The binder covers a patch of a Lachnospiraceae [ribosomal protein bS18]-alanine N-acetyltransferase that runs from a helix and its flanking loops across several strands. Aromatic side chains are scattered over this surface, and acidic ones cluster on the strands. All structures and binding effects here are model predictions, and experiments might show something different.

Target sequence: MEPFIKIRFMEQKDIEQVVKIEQECFSVPWSQKSFEDALLYDTYQFLVAEDENQLLGYIGIIITGTEADITNVAVYSQHRKKGIGQRLVSAALEQVQKQKVEVIFLEVRKSNEKAIRLYKKFQFYPISVRKNYYQSPIEDAIIMSADLSTRKTK

Starting binder, 88 residues: MSEEEEESPESIKSVLEMLAESVKRDFEPENIAAFLQLLRRKLIRRRDFDKDFIEFIRKALEEIIKNSTNSEHVKIIRDFLEDLEELE

The two are predicted to dock like this:
């Protein structure tokens, strides 16, 4: 019997588990109510990775015109190294391309080499560095973007 | 060919519209703060800011405050307006 991992849109019922993932992954996690409010907008799009009985991770995206921002990519630590982050990023890129997004951005801790390598596989490239962007601990962020426009590939 | 400087002003207008609607619908202050943080990130990514464009944003935020009845939203937006001077 093979484990089944499904990528789907986040629903209101998922938010309690998402908040737990938030609390494990981030020093300043969003509240349950904040996710509830965000799900009322089409411009906030969250995808979850789930096994039969539990959420394994999620990705958040905001779409503004022809630009998008990945807001969060979070996978429970015990479920990392199983390609879940890669599947979440891949699904997010497919989703934003359907909505005619031409460029997508993210920020990542300079020290997060694993995430940076993952993003480079999806053709994100560094475009700038934000000094002391992250807190707890203080750390620079690398800002990365991926060009999704076919006409701009000249 | 899409021109990236034109897309950035349009994406900033989209954030302002989402912020205005979130204030109108009385969303959690955390969501207001998140939209303002997104706006800050977009402004910082565009290093060639025009003073007239910054004034456009200031006026848009002041209009949102004028139409708001939630004092927590107003406080967060006013705090951001003070931070706008740091982007100059």
């Amino acid at each position: 019997m093979e484990p089944f991992i499904k990528i789907r849109f986040m629903e209101q019922k998922d938010i309690e588990q998402v908040v737990k993932i938030e609390q494990e992954c981030f020093s300043v996690p969003w509240s349950q109510k904040s996710f509830e409010d965000a799900l009322l907008y089409d411009t906030y799009q969250f995808l979850v990775a789930e096994d039969e009985n539990q959420l394994l991770g999620y990705i958040g995206i905001i779409i503004t015109g022809t630009e998008a921002d990945i807001t969060n990519v979070a996978v429970y630590s015990q479920h990392r190294k199983k390609g879940i982050g890669q599947r979440l990023v891949s699904a997010a890129l497919e989703q934003v391309q359907k909505q005619k997004v031409e460029v997508i951005f993210l920020e990542v801790r300079k020290s997060n080499e694993k995430a940076i390598r993952l993003y480079k596989k999806f053709q994100f490239y560094p475009i700038s560095v934000r000094k002391n962007y992250y807190q707890s601990p203080i750390e620079d962020a690398i800002i990365m973007s991926a060009d999704l426009s076919t006409r701009k590939t000249k | 060919m899409s021109e990236e400087e034109e897309e950035s002003p349009e994406s900033i207008k989209s954030v302002l519209e989402m912020l205005a609607e979130s204030v109108k619908r009385d969303f959690e202050p955390e969501n207001i703060a998140a939209f303002l943080q997104l706006l800050r990130r977009k402004l910082i990514r565009r290093r060639d800011f025009d003073k007239d464009f910054i004034e456009f944003i200031r006026k848009a935020l002041e209009e949102i405050i004028k139409n708001s009845t939630n004092s927590e939203h107003v406080k967060i937006i006013r705090d951001f307006l003070e931070d706008l001077e740091e982007l100059e």

The binder meets the target mainly through its second helix, its third helix and the loop between them. Each round tests one or two swaps in the binder against the baseline, the leading design at that point.

## Round 1: positions 18 and 28

M18I+E28D is predicted to leave the stability of the complex about unchanged, and the baseline stays. In the second helix, isoleucine rests against target T43 as methionine does. In the loop, the shorter aspartate keeps a backbone hydrogen bond to target D37 but loses the salt bridge to K33. It also escapes the like charge of D37, so loss and relief may cancel.

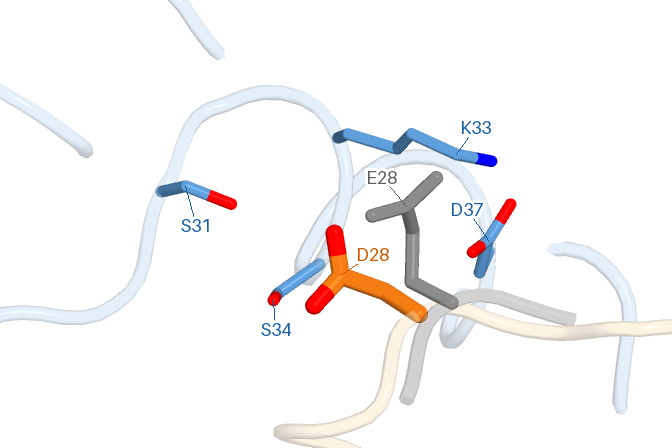
Binder swap E28D near target K33, S34 and D37, with the old side chain gray, the new one orange and target residues blue. Each close-up shows one of several predicted models, with close polar atoms joined by dashes; only those that persist from model to model count as bonds in the text.

## Round 2: positions 30 and 31

E30H+N31Q is predicted to destabilize the complex and is dropped. Early in the baseline's third helix, E30 hydrogen-bonds to target S34, while N31 grazes W30, S34 and their neighbors. The variant cannot be placed reliably on the target, so its contacts explain nothing, and neither swap can be singled out.

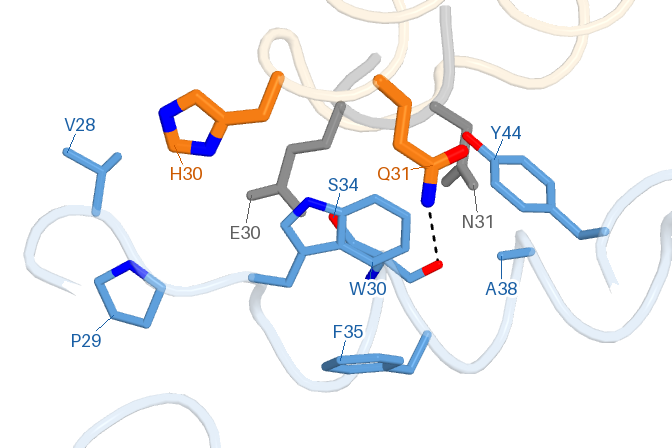
Binder swaps E30H+N31Q near target W30, S34 and A38.

## Round 3: position 30

E30D is predicted to stabilize the complex and becomes the baseline. Aspartate keeps the hydrogen bond to target S34 and adds contact with the ring of W30. Elsewhere, binder M18 gains a backbone hydrogen bond to target Y41, and binder F35 reaches I62. The same charge on a shorter side chain probably lets the helix settle closer.

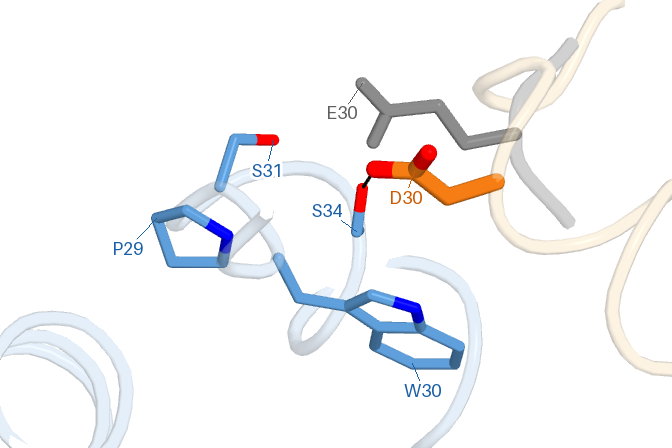
Binder swap E30D beside target W30 and S34.

## Round 4: position 42

The prediction for K42R is a destabilized complex, so lysine stays. From the third helix, it hydrogen-bonds to target T64 and forms salt bridges with E67 and D69. Arginine keeps these bonds and adds one to the E67 backbone. However, binder S11 and S14 lose touch with target T64, and binder E21 with Y41. The larger guanidinium group may be accommodated at the second helix's expense.

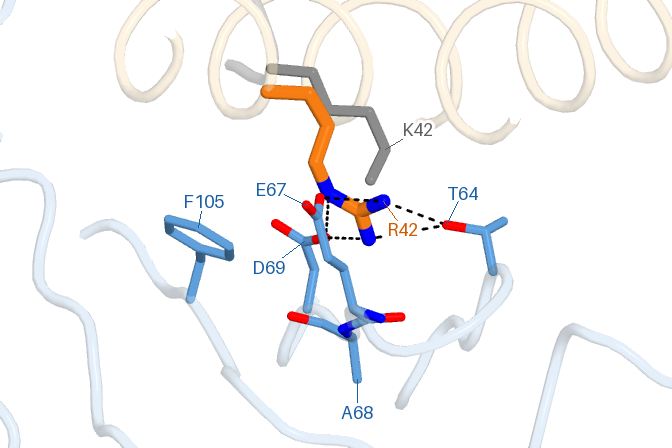
Binder swap K42R among target T64, E67 and D69.

## Round 5: positions 31 and 35

N31S+F35M is predicted to destabilize the complex severely and is discarded. Serine loses the hydrogen bond that N31 makes to the backbone of target S34. Further along the helix, F35 nestles among target Y41, Y44 and I62, whereas methionine retains only Y44. A flexible chain probably fills this hydrophobic site less well than a ring, though either loss could drive the result.

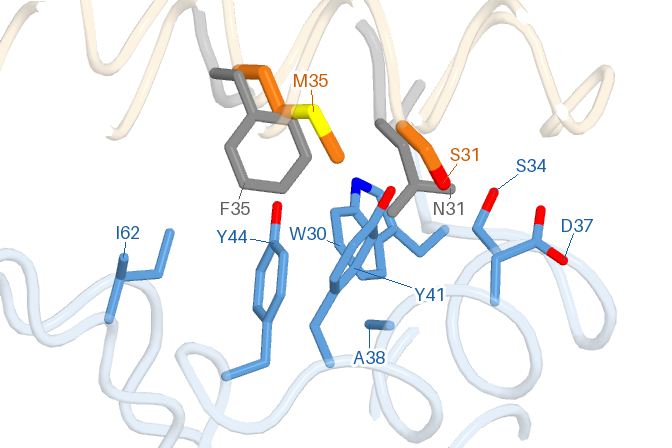
Binder swaps N31S+F35M with target S34, Y41, Y44 and I62.

## Round 6: position 38

With L38H, the complex is predicted to be strongly destabilized, and leucine is retained. It lies against target I62 and D69 in the middle of the third helix. Histidine touches more residues and hydrogen-bonds to T64, but binder M18 and S22 lose their backbone hydrogen bonds to target Y41. Burying a polar ring beside I62 may be costly, and it appears to shift the second helix.

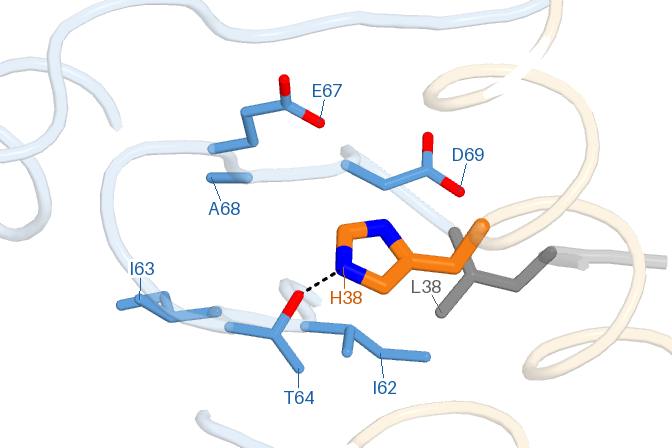
Binder swap L38H facing target I62, T64 and D69.

## Round 7: positions 34 and 41

A34V+R41F is predicted to stabilize the complex, and both swaps in the third helix are carried forward. Valine meets target W30, as alanine does, with more nonpolar surface. Phenylalanine gives up arginine's salt bridges to target D69 and E107 and lies against E107, Y133 and I143. Hydrophobic burial may outweigh ion pairs that compete with water, but the credit cannot be divided between the swaps.

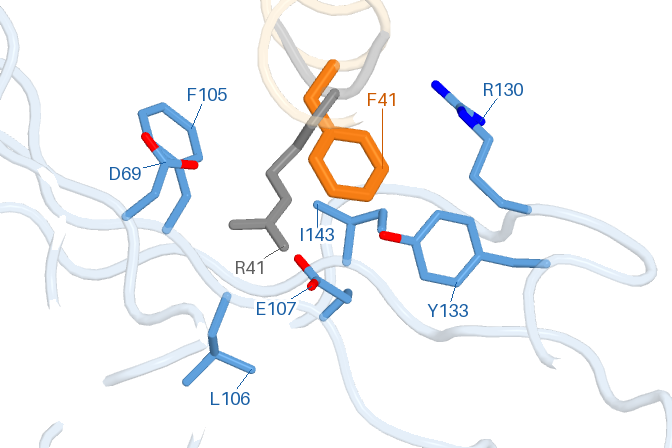
Binder swap R41F near target D69, E107, Y133 and I143.

## Round 8: positions 7 and 42

E7Y+K42R is predicted to destabilize the complex, so the baseline stands. In the first helix, E7 hydrogen-bonds to target T66 despite the like charge of E67 nearby. Tyrosine loses that bonding and only brushes E67. R42 adds a salt bridge to target D69, while binder R45 loses its own and binder F41 leaves Y133. Since K42R is unfavorable alone, tyrosine's share is unclear.

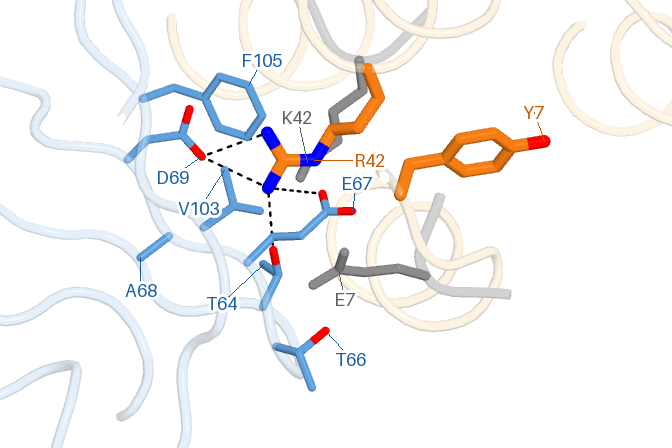
Binder swaps E7Y+K42R near target T64, T66, E67 and D69.

## Round 9: positions 7 and 42

E7K+K42R is predicted to destabilize the complex and is set aside. Lysine could in principle pair with target E67, yet it finds no lasting partner, and the hydrogen bonding to T66 disappears. R42 again bridges E67 and D69. Arginine is the common thread with rounds 4 and 8, which makes it the likelier cause.

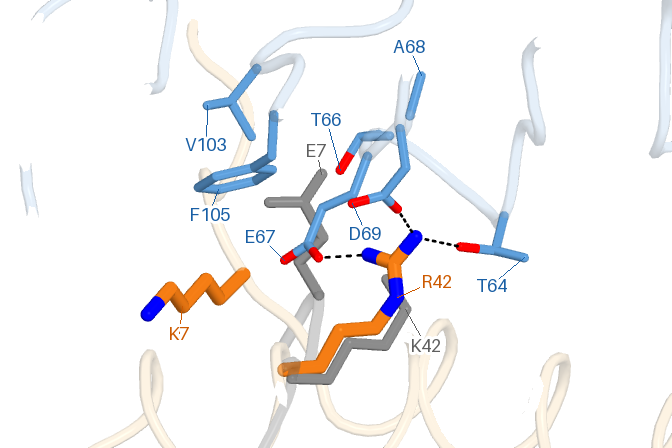
Binder swaps E7K+K42R near target T64, T66, E67 and D69.

## Round 10: positions 8 and 14

Predictions have S8T+S14M stabilizing the complex, and the pair joins the baseline. Loop residue S8 only skims target E67, and threonine makes no persistent contact. In the second helix, methionine takes over serine's contact with target T64, while binder N31 gains contact with W30. Methionine's greater nonpolar surface and helix propensity could both help, although it is not tested alone.

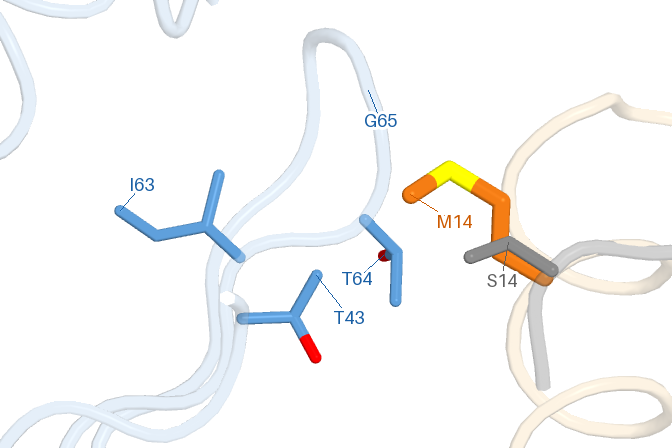
Binder swap S14M beside target T43 and T64.

## Round 11: position 31

N31D is predicted to destabilize the complex sharply and is not kept. Asparagine sits against target W30 and A38 and hydrogen-bonds to the S34 backbone. With aspartate, no dependable binding arrangement emerges. The side chains are similar in size, so the likely trouble is losing the amide donor and placing a negative charge near target D37.

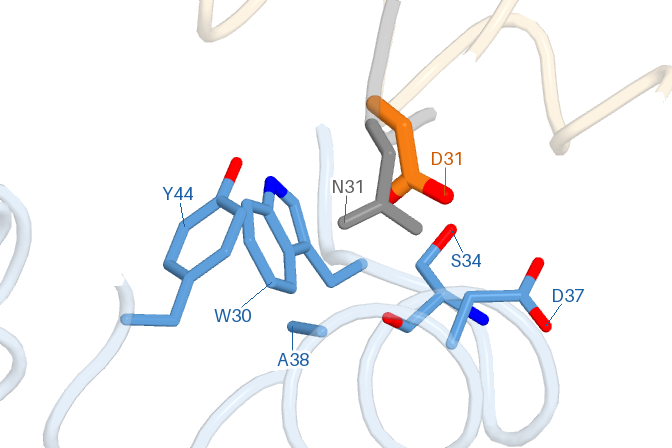
Binder swap N31D near target W30, S34, D37 and A38.

## Round 12: position 37

Q37S makes little predicted difference to stability, and glutamine remains. This third-helix residue both lies against target Y133 and hydrogen-bonds to it. Serine preserves only the hydrogen bond, suggesting that the extra surface contributes little.

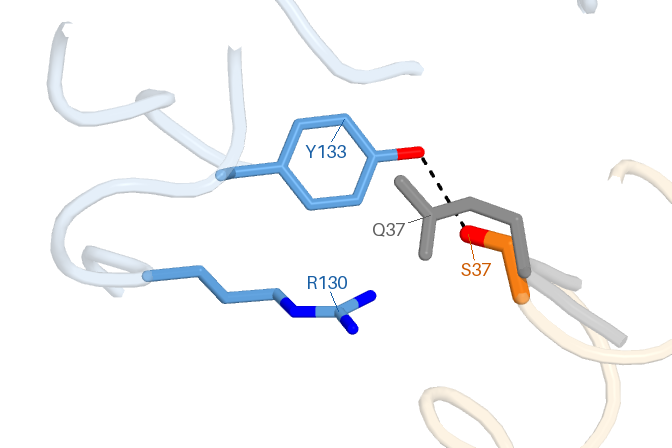
Binder swap Q37S near target R130 and Y133.

## Round 13: positions 27 and 40

F27L+R40Y is predicted to stabilize the complex and forms the new baseline. In the loop, leucine covers target D37, L40 and Y41, as phenylalanine does. In the third helix, R40 sits near the like charge of target R130, whereas tyrosine hydrogen-bonds to R130 and leans against both it and Y133. Relief of repulsion is a plausible explanation, but leucine may contribute too.

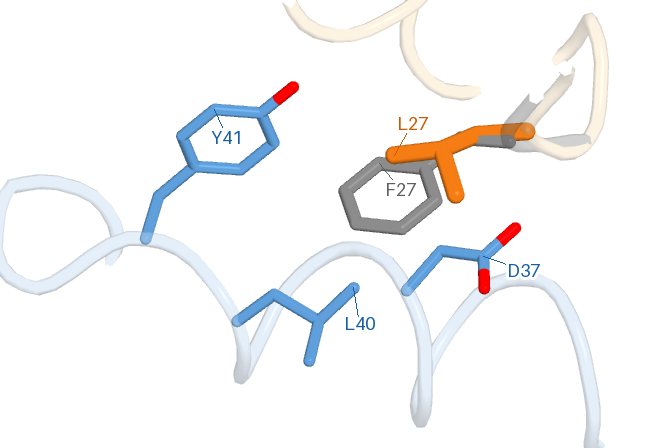
Binder swap F27L against target D37, L40 and Y41.

## Round 14: positions 7 and 40

E7K+Y40M leaves predicted stability roughly level, and neither swap is adopted. Position 7 now has no sustained target contact with either side chain. Methionine loses tyrosine's interactions and only just reaches target R130, which gains a hydrogen bond from binder Q37. Being uncharged may matter more at position 40 than being aromatic.

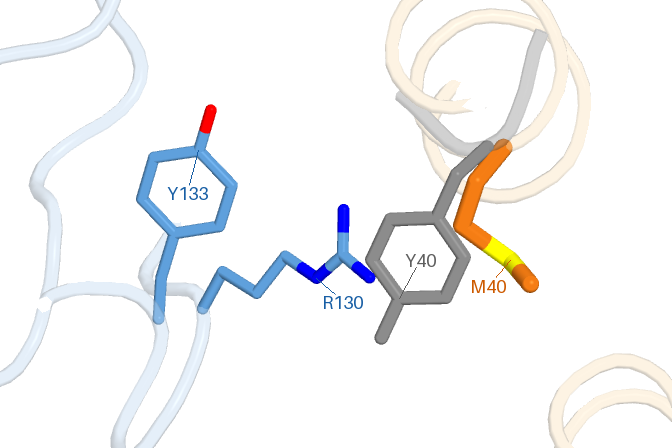
Binder swap Y40M near target R130 and Y133.

## Round 15: positions 28 and 35

E28H+F35N is predicted to destabilize the complex greatly, so the baseline holds. Histidine keeps the backbone hydrogen bond to target D37 and adds bonds to S31 and S34. Asparagine hydrogen-bonds to target Y44 but gives up phenylalanine's fit among Y41, Y44 and I62, and binder M18 loses its hold on Y41. As in round 5, losing the ring is the main suspect, though it is never isolated.

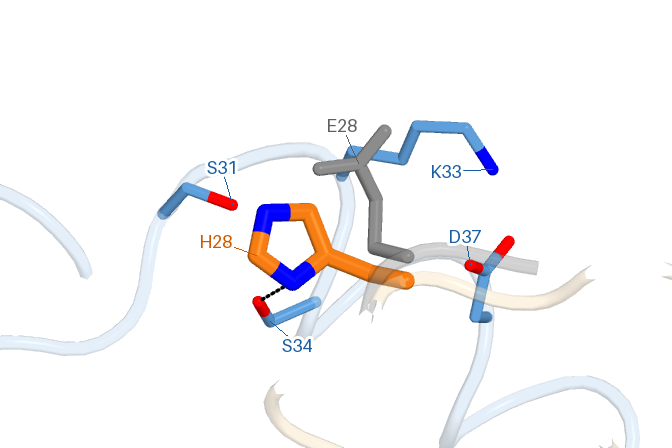
Binder swap E28H near target S31, K33, S34 and D37.

## What the target wants

The best design comes from round 13. It carries S8T, S14M, F27L, E30D, A34V, R40Y and R41F, and is predicted to form a far more stable complex than the starting binder.

Final sequence: MSEEEEETPESIKMVLEMLAESVKRDLEPDNIAVFLQLLYFKLIRRRDFDKDFIEFIRKALEEIIKNSTNSEHVKIIRDFLEDLEELE

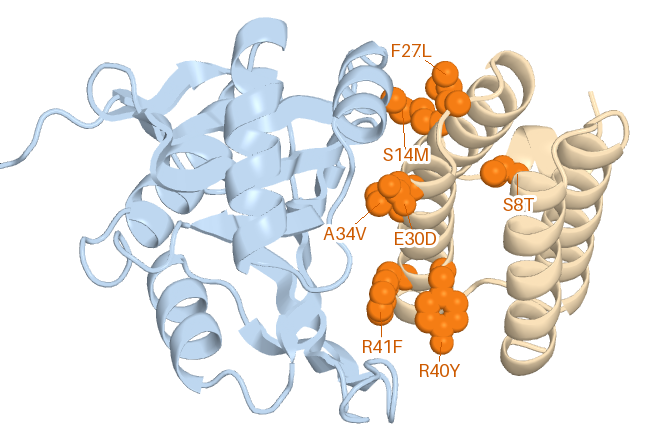
The final complex, with the target pale blue, the binder pale orange and side chains that differ from the start as orange spheres.

The predictions favor a third helix with a hydrophobic core: binder F35 among target Y41, Y44 and I62, and binder L38 against I62. The best design extends this face with V34 at target W30 and F41 at Y133 and I143. Its L27 and M14 cover target L40 and T64, although each of these four additions arrives with another swap.

Around that core, the predictions favor specific polar residues in the binder: a short acid at 30 and a neutral amide at 31, both bonding to target S34, and lysine at 42 facing E67 and D69. Position 40 appears to suit an uncharged side chain beside target R130, while 37 tolerates serine.

The swaps to avoid, on these predictions, are aspartate at 31, histidine at 38, arginine at 42 and probably loss of the ring at 35. A new hydrogen bond seems a poor trade when it disturbs the second helix's hold on target Y41 or T64.